Student: The target is a DUF255 domain-containing protein from Campylobacterales, with this sequence: MIKHLLLISVFFSFACAGHIHWYGSYSNAFKTAQKEHKPMMVLLVKKECRPCSDMIRKYFMDQPYVDLLDQKVVSVIVVSGGRASYPIELFYSTIFPTLFFVDSQNESFLTEPFYGTIDGNRLQNEIGRILSLEQ

The starting design is a 74-residue minibinder: SELEENFLKTQEYLANKIQSTQKALQEAYELYDAGKLGGEELEEIEDRIFDLLVESAEYESDAQAEIDEYEANQ

Predicted starting complex, target first:
């Protein structure tokens, strides 16, 4: 009886589970991360970027850590080449994608950025480390 | 204001479209795993979702900047 109620609740709650909730406004993501005392994940992309699309597909969809990552970290996409809507000099890169993990209290990097084609083992190890620190 | 109202309507439209596209992607993975969808078709759907995420991010950022500018001039 309790097992059936739990299964039904989980099933209804997560029809689209397995993806990250991406903010589009850096300022809103930053305010949320500070308010909730969470680190930020900042993904720097450009338009029409197959490597950027590949990164999201490979590492931020249907991975075992995605639900916990989305719960513990505030994630934002920032787009290069448009209006300056994020701290461009802090999140500077000429390689796309570039992925940053940031302390929301002081905007310091929690790890070295991930540039371009991502080493999946390194990414998973750093995600694991960051999520352990938030425990 | 009318500007803020139009921004919220656009964001709601994009959010709903992103949600339905993400549901379509999940269904596409199921079809691909079953051998009923080709790899190129799956990649096109993935690219479409990325384009929608970028479009939504740009709208959210641009609209917030316009709202901030409007409020600063009040």

How does it sit?

Tutor: Mostly along its second helix. Binder Glu43, Glu46 and Asp47 pair with target arginines, Phe50, Val54 and Ala57 make nonpolar contacts, and Glu58, Glu60, Ser61 and Glu69 add polar links. From the first helix, Gln22 and Leu25 reach target His19 and Met61. All structures here come from a model, and every effect on binding is predicted by scoring them, not measured.

Student: What does E60K do?

Tutor: Computed binding goes down. Binder Glu60 hydrogen-bonds to the backbone of target Gly24 and Ser25, in a loop. Lysine reverses the charge and cannot accept hydrogen bonds, which may be the cause, though the variant has no reliable placement to inspect.

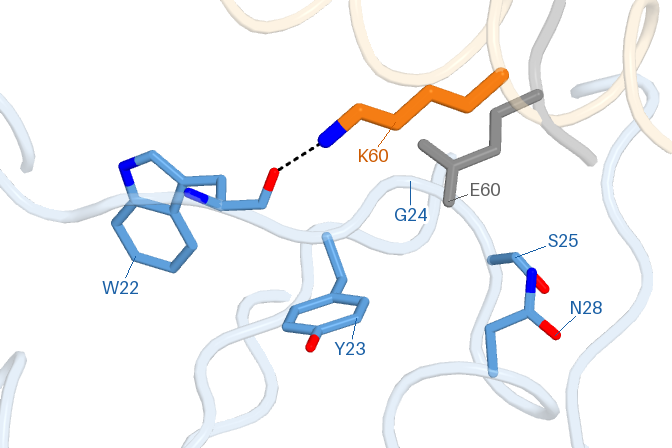
E60K near target Gly24 and Ser25, with the old side chain gray, the new one orange and target residues blue. Dashes in these pictures mark polar contacts in a single prediction; the text follows the consensus of the predictions, so the two can differ.

Student: And F50M?

Tutor: It ranks lower. Binder Phe50 nestles among target Val45, Cys49, Cys52, Ser53 and Ile56. With methionine the pose is uncertain; a flexible chain probably fills this largely nonpolar patch less well than a broad ring.

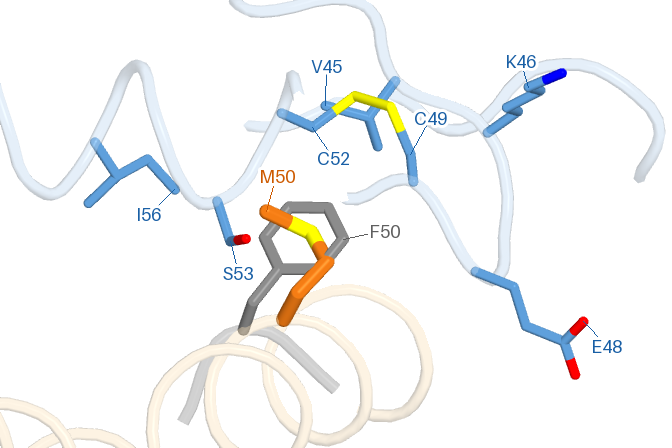
F50M among target Val45, Cys49, Cys52 and Ile56.

Student: How does A57G fare?

Tutor: Predicted affinity is about the same. Binder Ala57 rests on target Ile77, whereas glycine only grazes target Ser25. The binder shifts, losing some contacts from Glu58 and Glu60 while its Tyr29 meets target Arg57, perhaps in compensation.

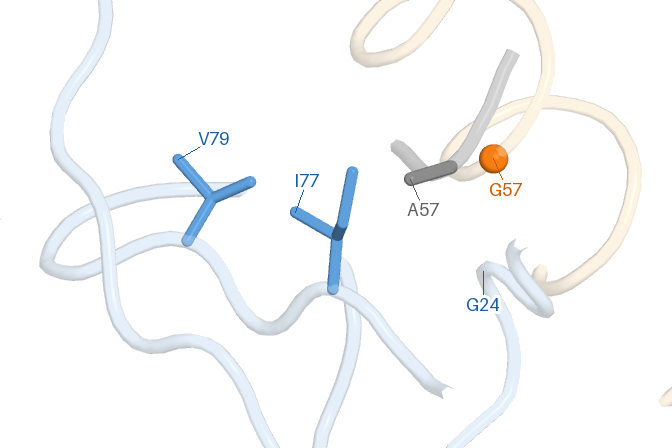
A57G beside target Gly24, Ile77 and Val79.

Student: What about Q19E?

Tutor: The ranking hardly moves. Neither side chain at this first-helix position holds a target contact. Elsewhere, gains such as binder Ile49 against target Met61 come with the loss of binder Val54 against target Val79.

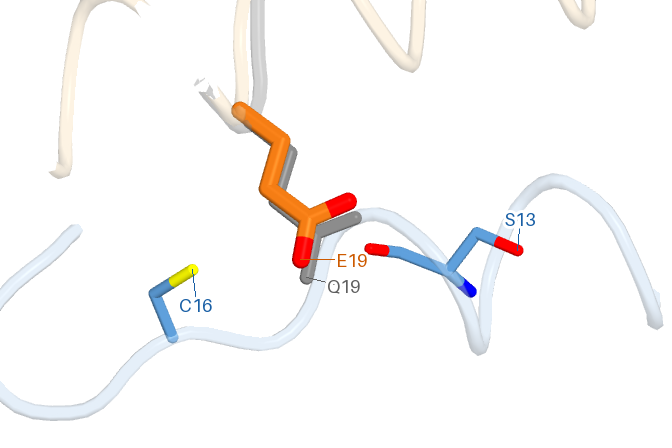
Q19E near target Ser13 and Cys16, with the old binder laid onto the new pose.

Student: What happens with E60Y?

Tutor: The modelled interaction gets weaker, and no dependable pose emerges. Tyrosine is neutral, so lysine's positive charge cannot explain both results. More likely, the backbone of target Gly24 and Ser25 favors the carboxylate that both edits remove.

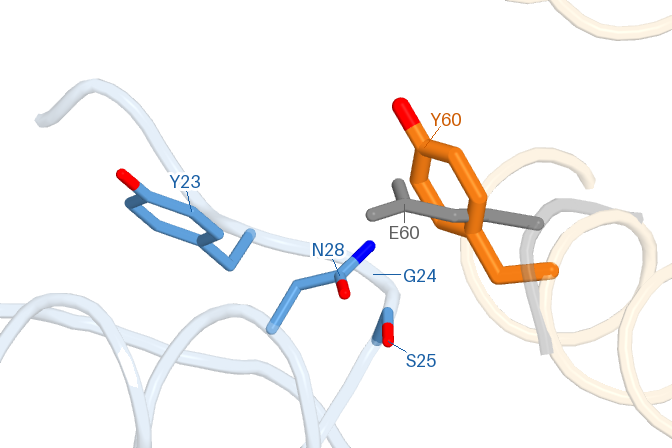
E60Y beside target Tyr23, Gly24 and Ser25.

Student: And S61H, next door?

Tutor: That is predicted to diminish binding. Binder Ser61 hydrogen-bonds to target Ser85. Histidine may be too bulky to reproduce that short link, although its placement is unresolved.

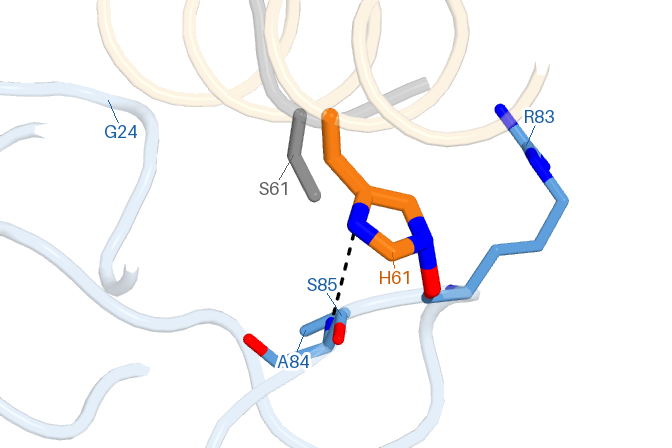
S61H near target Arg83, Ala84 and Ser85.

Student: How does Q22T compare?

Tutor: Computed binding stays about level. Binder Gln22 lies against target His19 and hydrogen-bonds to it; the shorter threonine just brushes target Ala17 in a shifted pose. That bond seems dispensable.

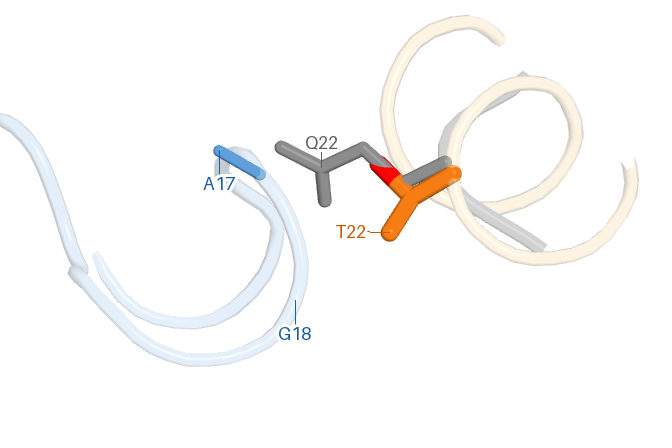
Q22T near target Ala17 and Gly18, with the old binder superposed on the new pose.

Student: What comes of E69L?

Tutor: Little changes in predicted affinity. Binder Glu69 forms a salt bridge with target Arg83, while leucine finds no lasting partner. Ion pairs exposed to water often contribute little, which could apply here.

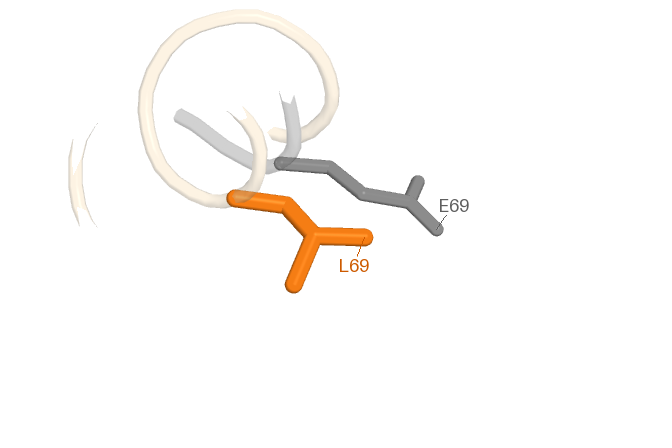
E69L, with the old binder laid onto the new pose and no target residue close enough to draw.

Student: And the trial with A57I?

Tutor: It ranks about the same. Isoleucine keeps alanine's contact with target Ile77 and adds target Gly24 and Val79. The pose shifts, however, and gains elsewhere come with lost packing from binder Gln22, Leu25 and Glu46, so the changes may cancel.

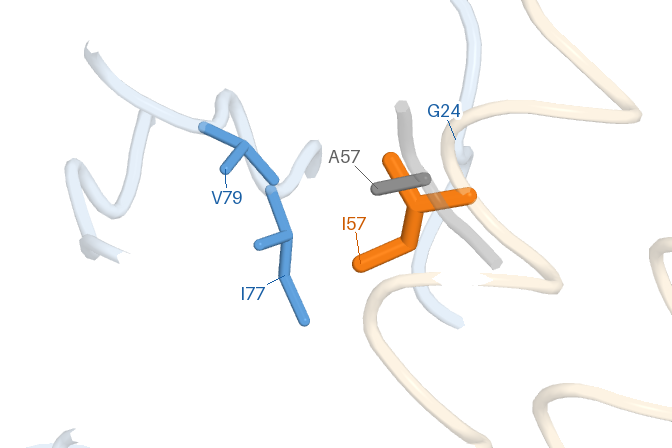
A57I beside target Gly24, Ile77 and Val79.

Student: What about A57E?

Tutor: Predicted affinity decreases sharply, and the binder cannot be placed with confidence. Since isoleucine is tolerated, size is an unlikely cause. Pressing a charge against target Ile77 probably strips away its water without offering a polar partner.

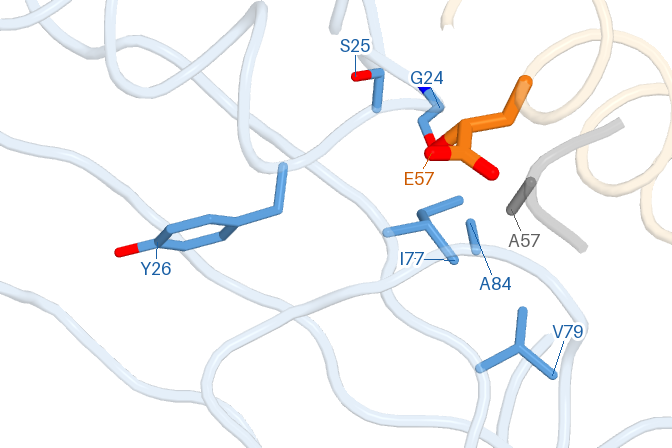
A57E near target Tyr26, Ile77 and Val79.

Student: What does D47N do?

Tutor: The modelled interaction is essentially unchanged. Binder Asp47 pairs with target Arg50 and hydrogen-bonds to target Ser53; neutral asparagine keeps only the hydrogen bond. Binder Glu43 now also lies against that arginine, possibly covering the loss.

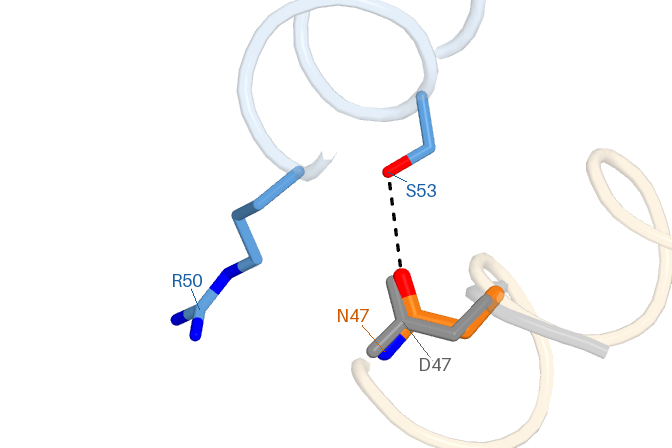
D47N beside target Arg50 and Ser53.

Student: And F50Q?

Tutor: Computed binding goes down a long way, with no trustworthy pose. Glutamine gives up both the ring and its hydrophobicity. Methionine's milder loss suggests that the patch around target Val45 and Ile56 rewards nonpolar character as well as shape.

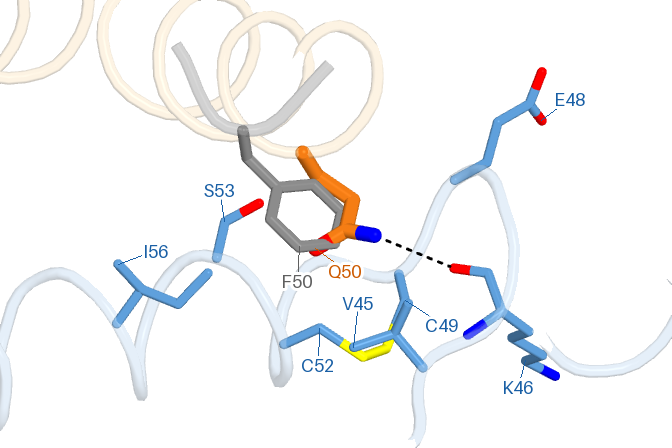
F50Q among target Val45, Cys49, Cys52 and Ile56.

Student: How does E58D turn out?

Tutor: It ranks lower. Binder Glu58 forms a salt bridge with target Lys47 and leans on target Val79. Aspartate keeps the charge but is one carbon shorter, so reach may matter, though the pose is too uncertain to confirm it.

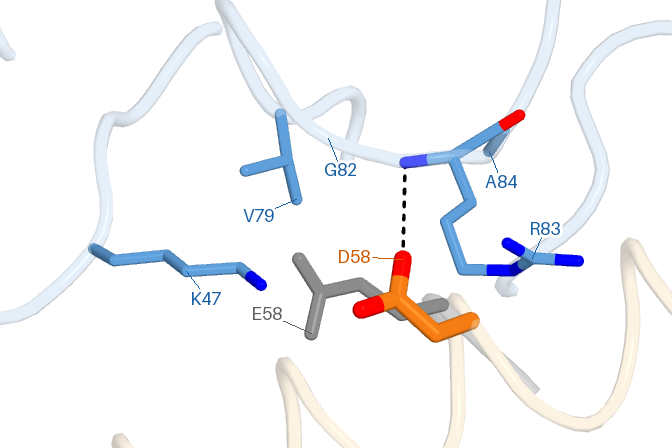
E58D near target Lys47 and Val79.

Student: What about S1N?

Tutor: It is predicted to boost binding, and replaces the starting sequence as the working design. Neither serine nor asparagine in this terminal loop steadily touches the target. Binder Leu53 gains a contact with target Ile56, but how the edit would cause that is unexplained.

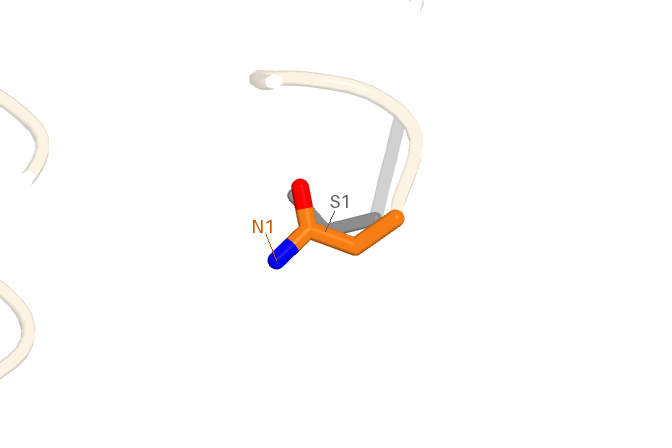
S1N, with the old binder overlaid on the new pose and no target residue near enough to draw.

Student: What does adding L42E do?

Tutor: Predicted affinity increases greatly, making S1N/L42E the working design. Neither residue at this second-helix position has a stable target contact. The pose shifts, bringing binder Tyr29 against target Cys16, His19 and Met61, while binder Glu60 loses its packing against target Ser25. The new aromatic contacts may supply the gain, which would make the edit's effect indirect.

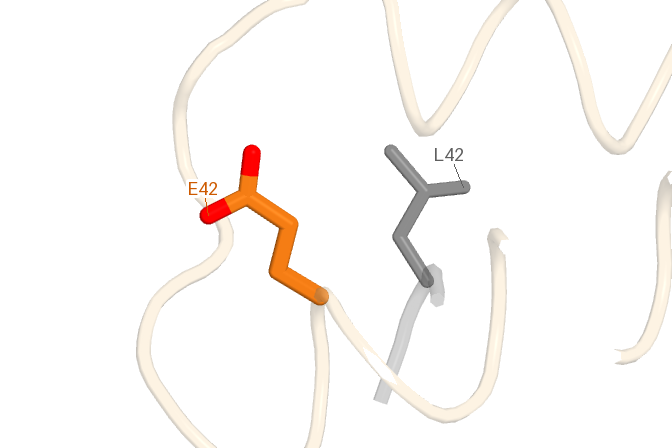
L42E, with no target residue within drawing distance.

Student: And Q11M on top of those?

Tutor: Computed binding holds about steady. Neither glutamine nor methionine engages the target consistently from this first-helix position, so the added hydrophobicity apparently goes unused.

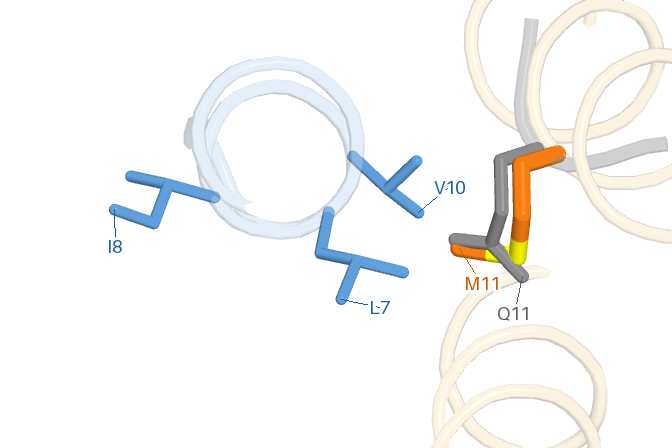
Q11M near target Leu7, Ile8 and Val10.

Student: How does A57F fare?

Tutor: It ranks about level with the working design. The ring trades alanine's contact with target Ile77 for target Val78, Val79 and Tyr86. As the pose shifts, binder Asp62 gains a salt bridge to target Arg83, but binder Leu53 and Glu58 lose some packing and Glu60 loses a backbone hydrogen bond. Extra bulk again seems to rearrange contacts without net benefit.

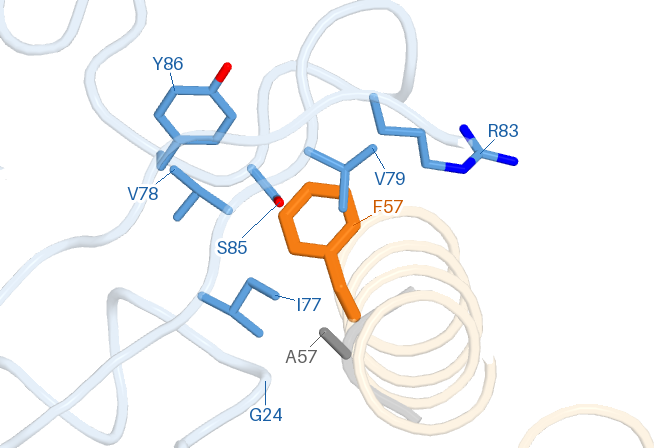
A57F near target Ile77, Val78, Val79 and Tyr86.

Student: What happens with D47E?

Tutor: Predicted affinity barely changes. Glutamate keeps the salt bridge to target Arg50 and drops the hydrogen bond to target Ser53, the reverse of asparagine's trade. Either link may suffice, though the two trials start from different working designs.

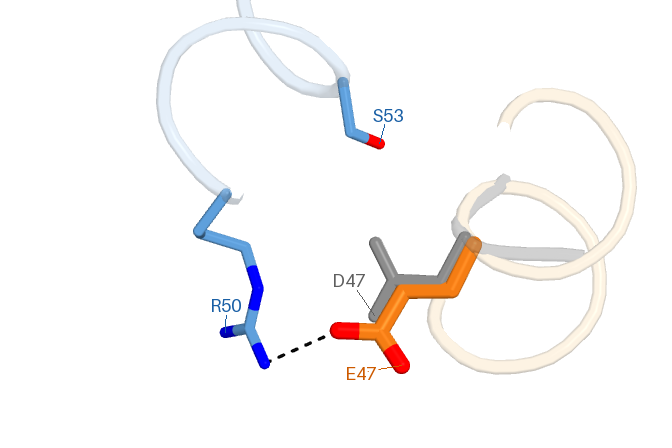
D47E beside target Arg50 and Ser53.

Student: Which design is best overall?

Tutor: S1N/L42E, which ranks far higher than the start and has a confidently predicted interface: NELEENFLKTQEYLANKIQSTQKALQEAYELYDAGKLGGEEEEEIEDRIFDLLVESAEYESDAQAEIDEYEANQ

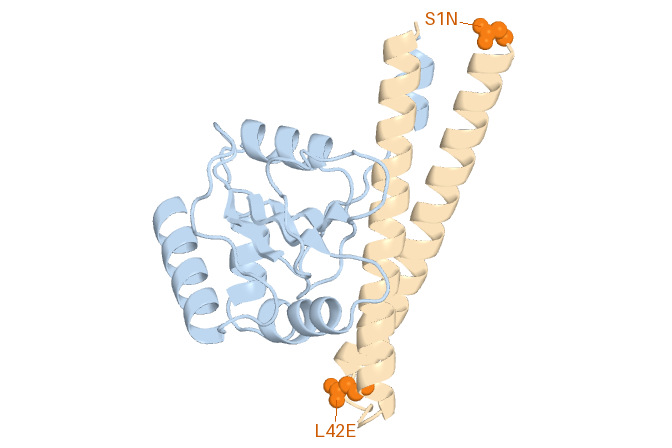
The whole final complex, with the target pale blue, the binder pale orange and the side chains changed by S1N/L42E as orange spheres.

Student: So what does this target want from a binder?

Tutor: The predictions favor a nonpolar center on the binder's second helix, with well-placed polar groups alongside. They prefer aromatic Phe50 against the target patch around Val45 and Ile56, long, acidic Glu58 reaching target Lys47, Glu60 accepting hydrogen bonds from the target backbone, and small Ser61 beside target Ser85. Binder position 57 accommodates uncharged residues from glycine to phenylalanine, and positions 22, 47 and 69 tolerate the edits tried.

The favored pose also uses the first helix: binder Ile18 and Leu25 cover target Phe12 and Phe14, and binder Tyr29 and Tyr32 meet target Met61. Binder Asn1 and Glu42 improve computed binding without steady contacts of their own. The predictions argue against a negative charge at binder position 57 and a polar replacement for Phe50 above all, and also against methionine at 50, shortening Glu58, removing the carboxylate at 60 or putting a bulky ring at 61.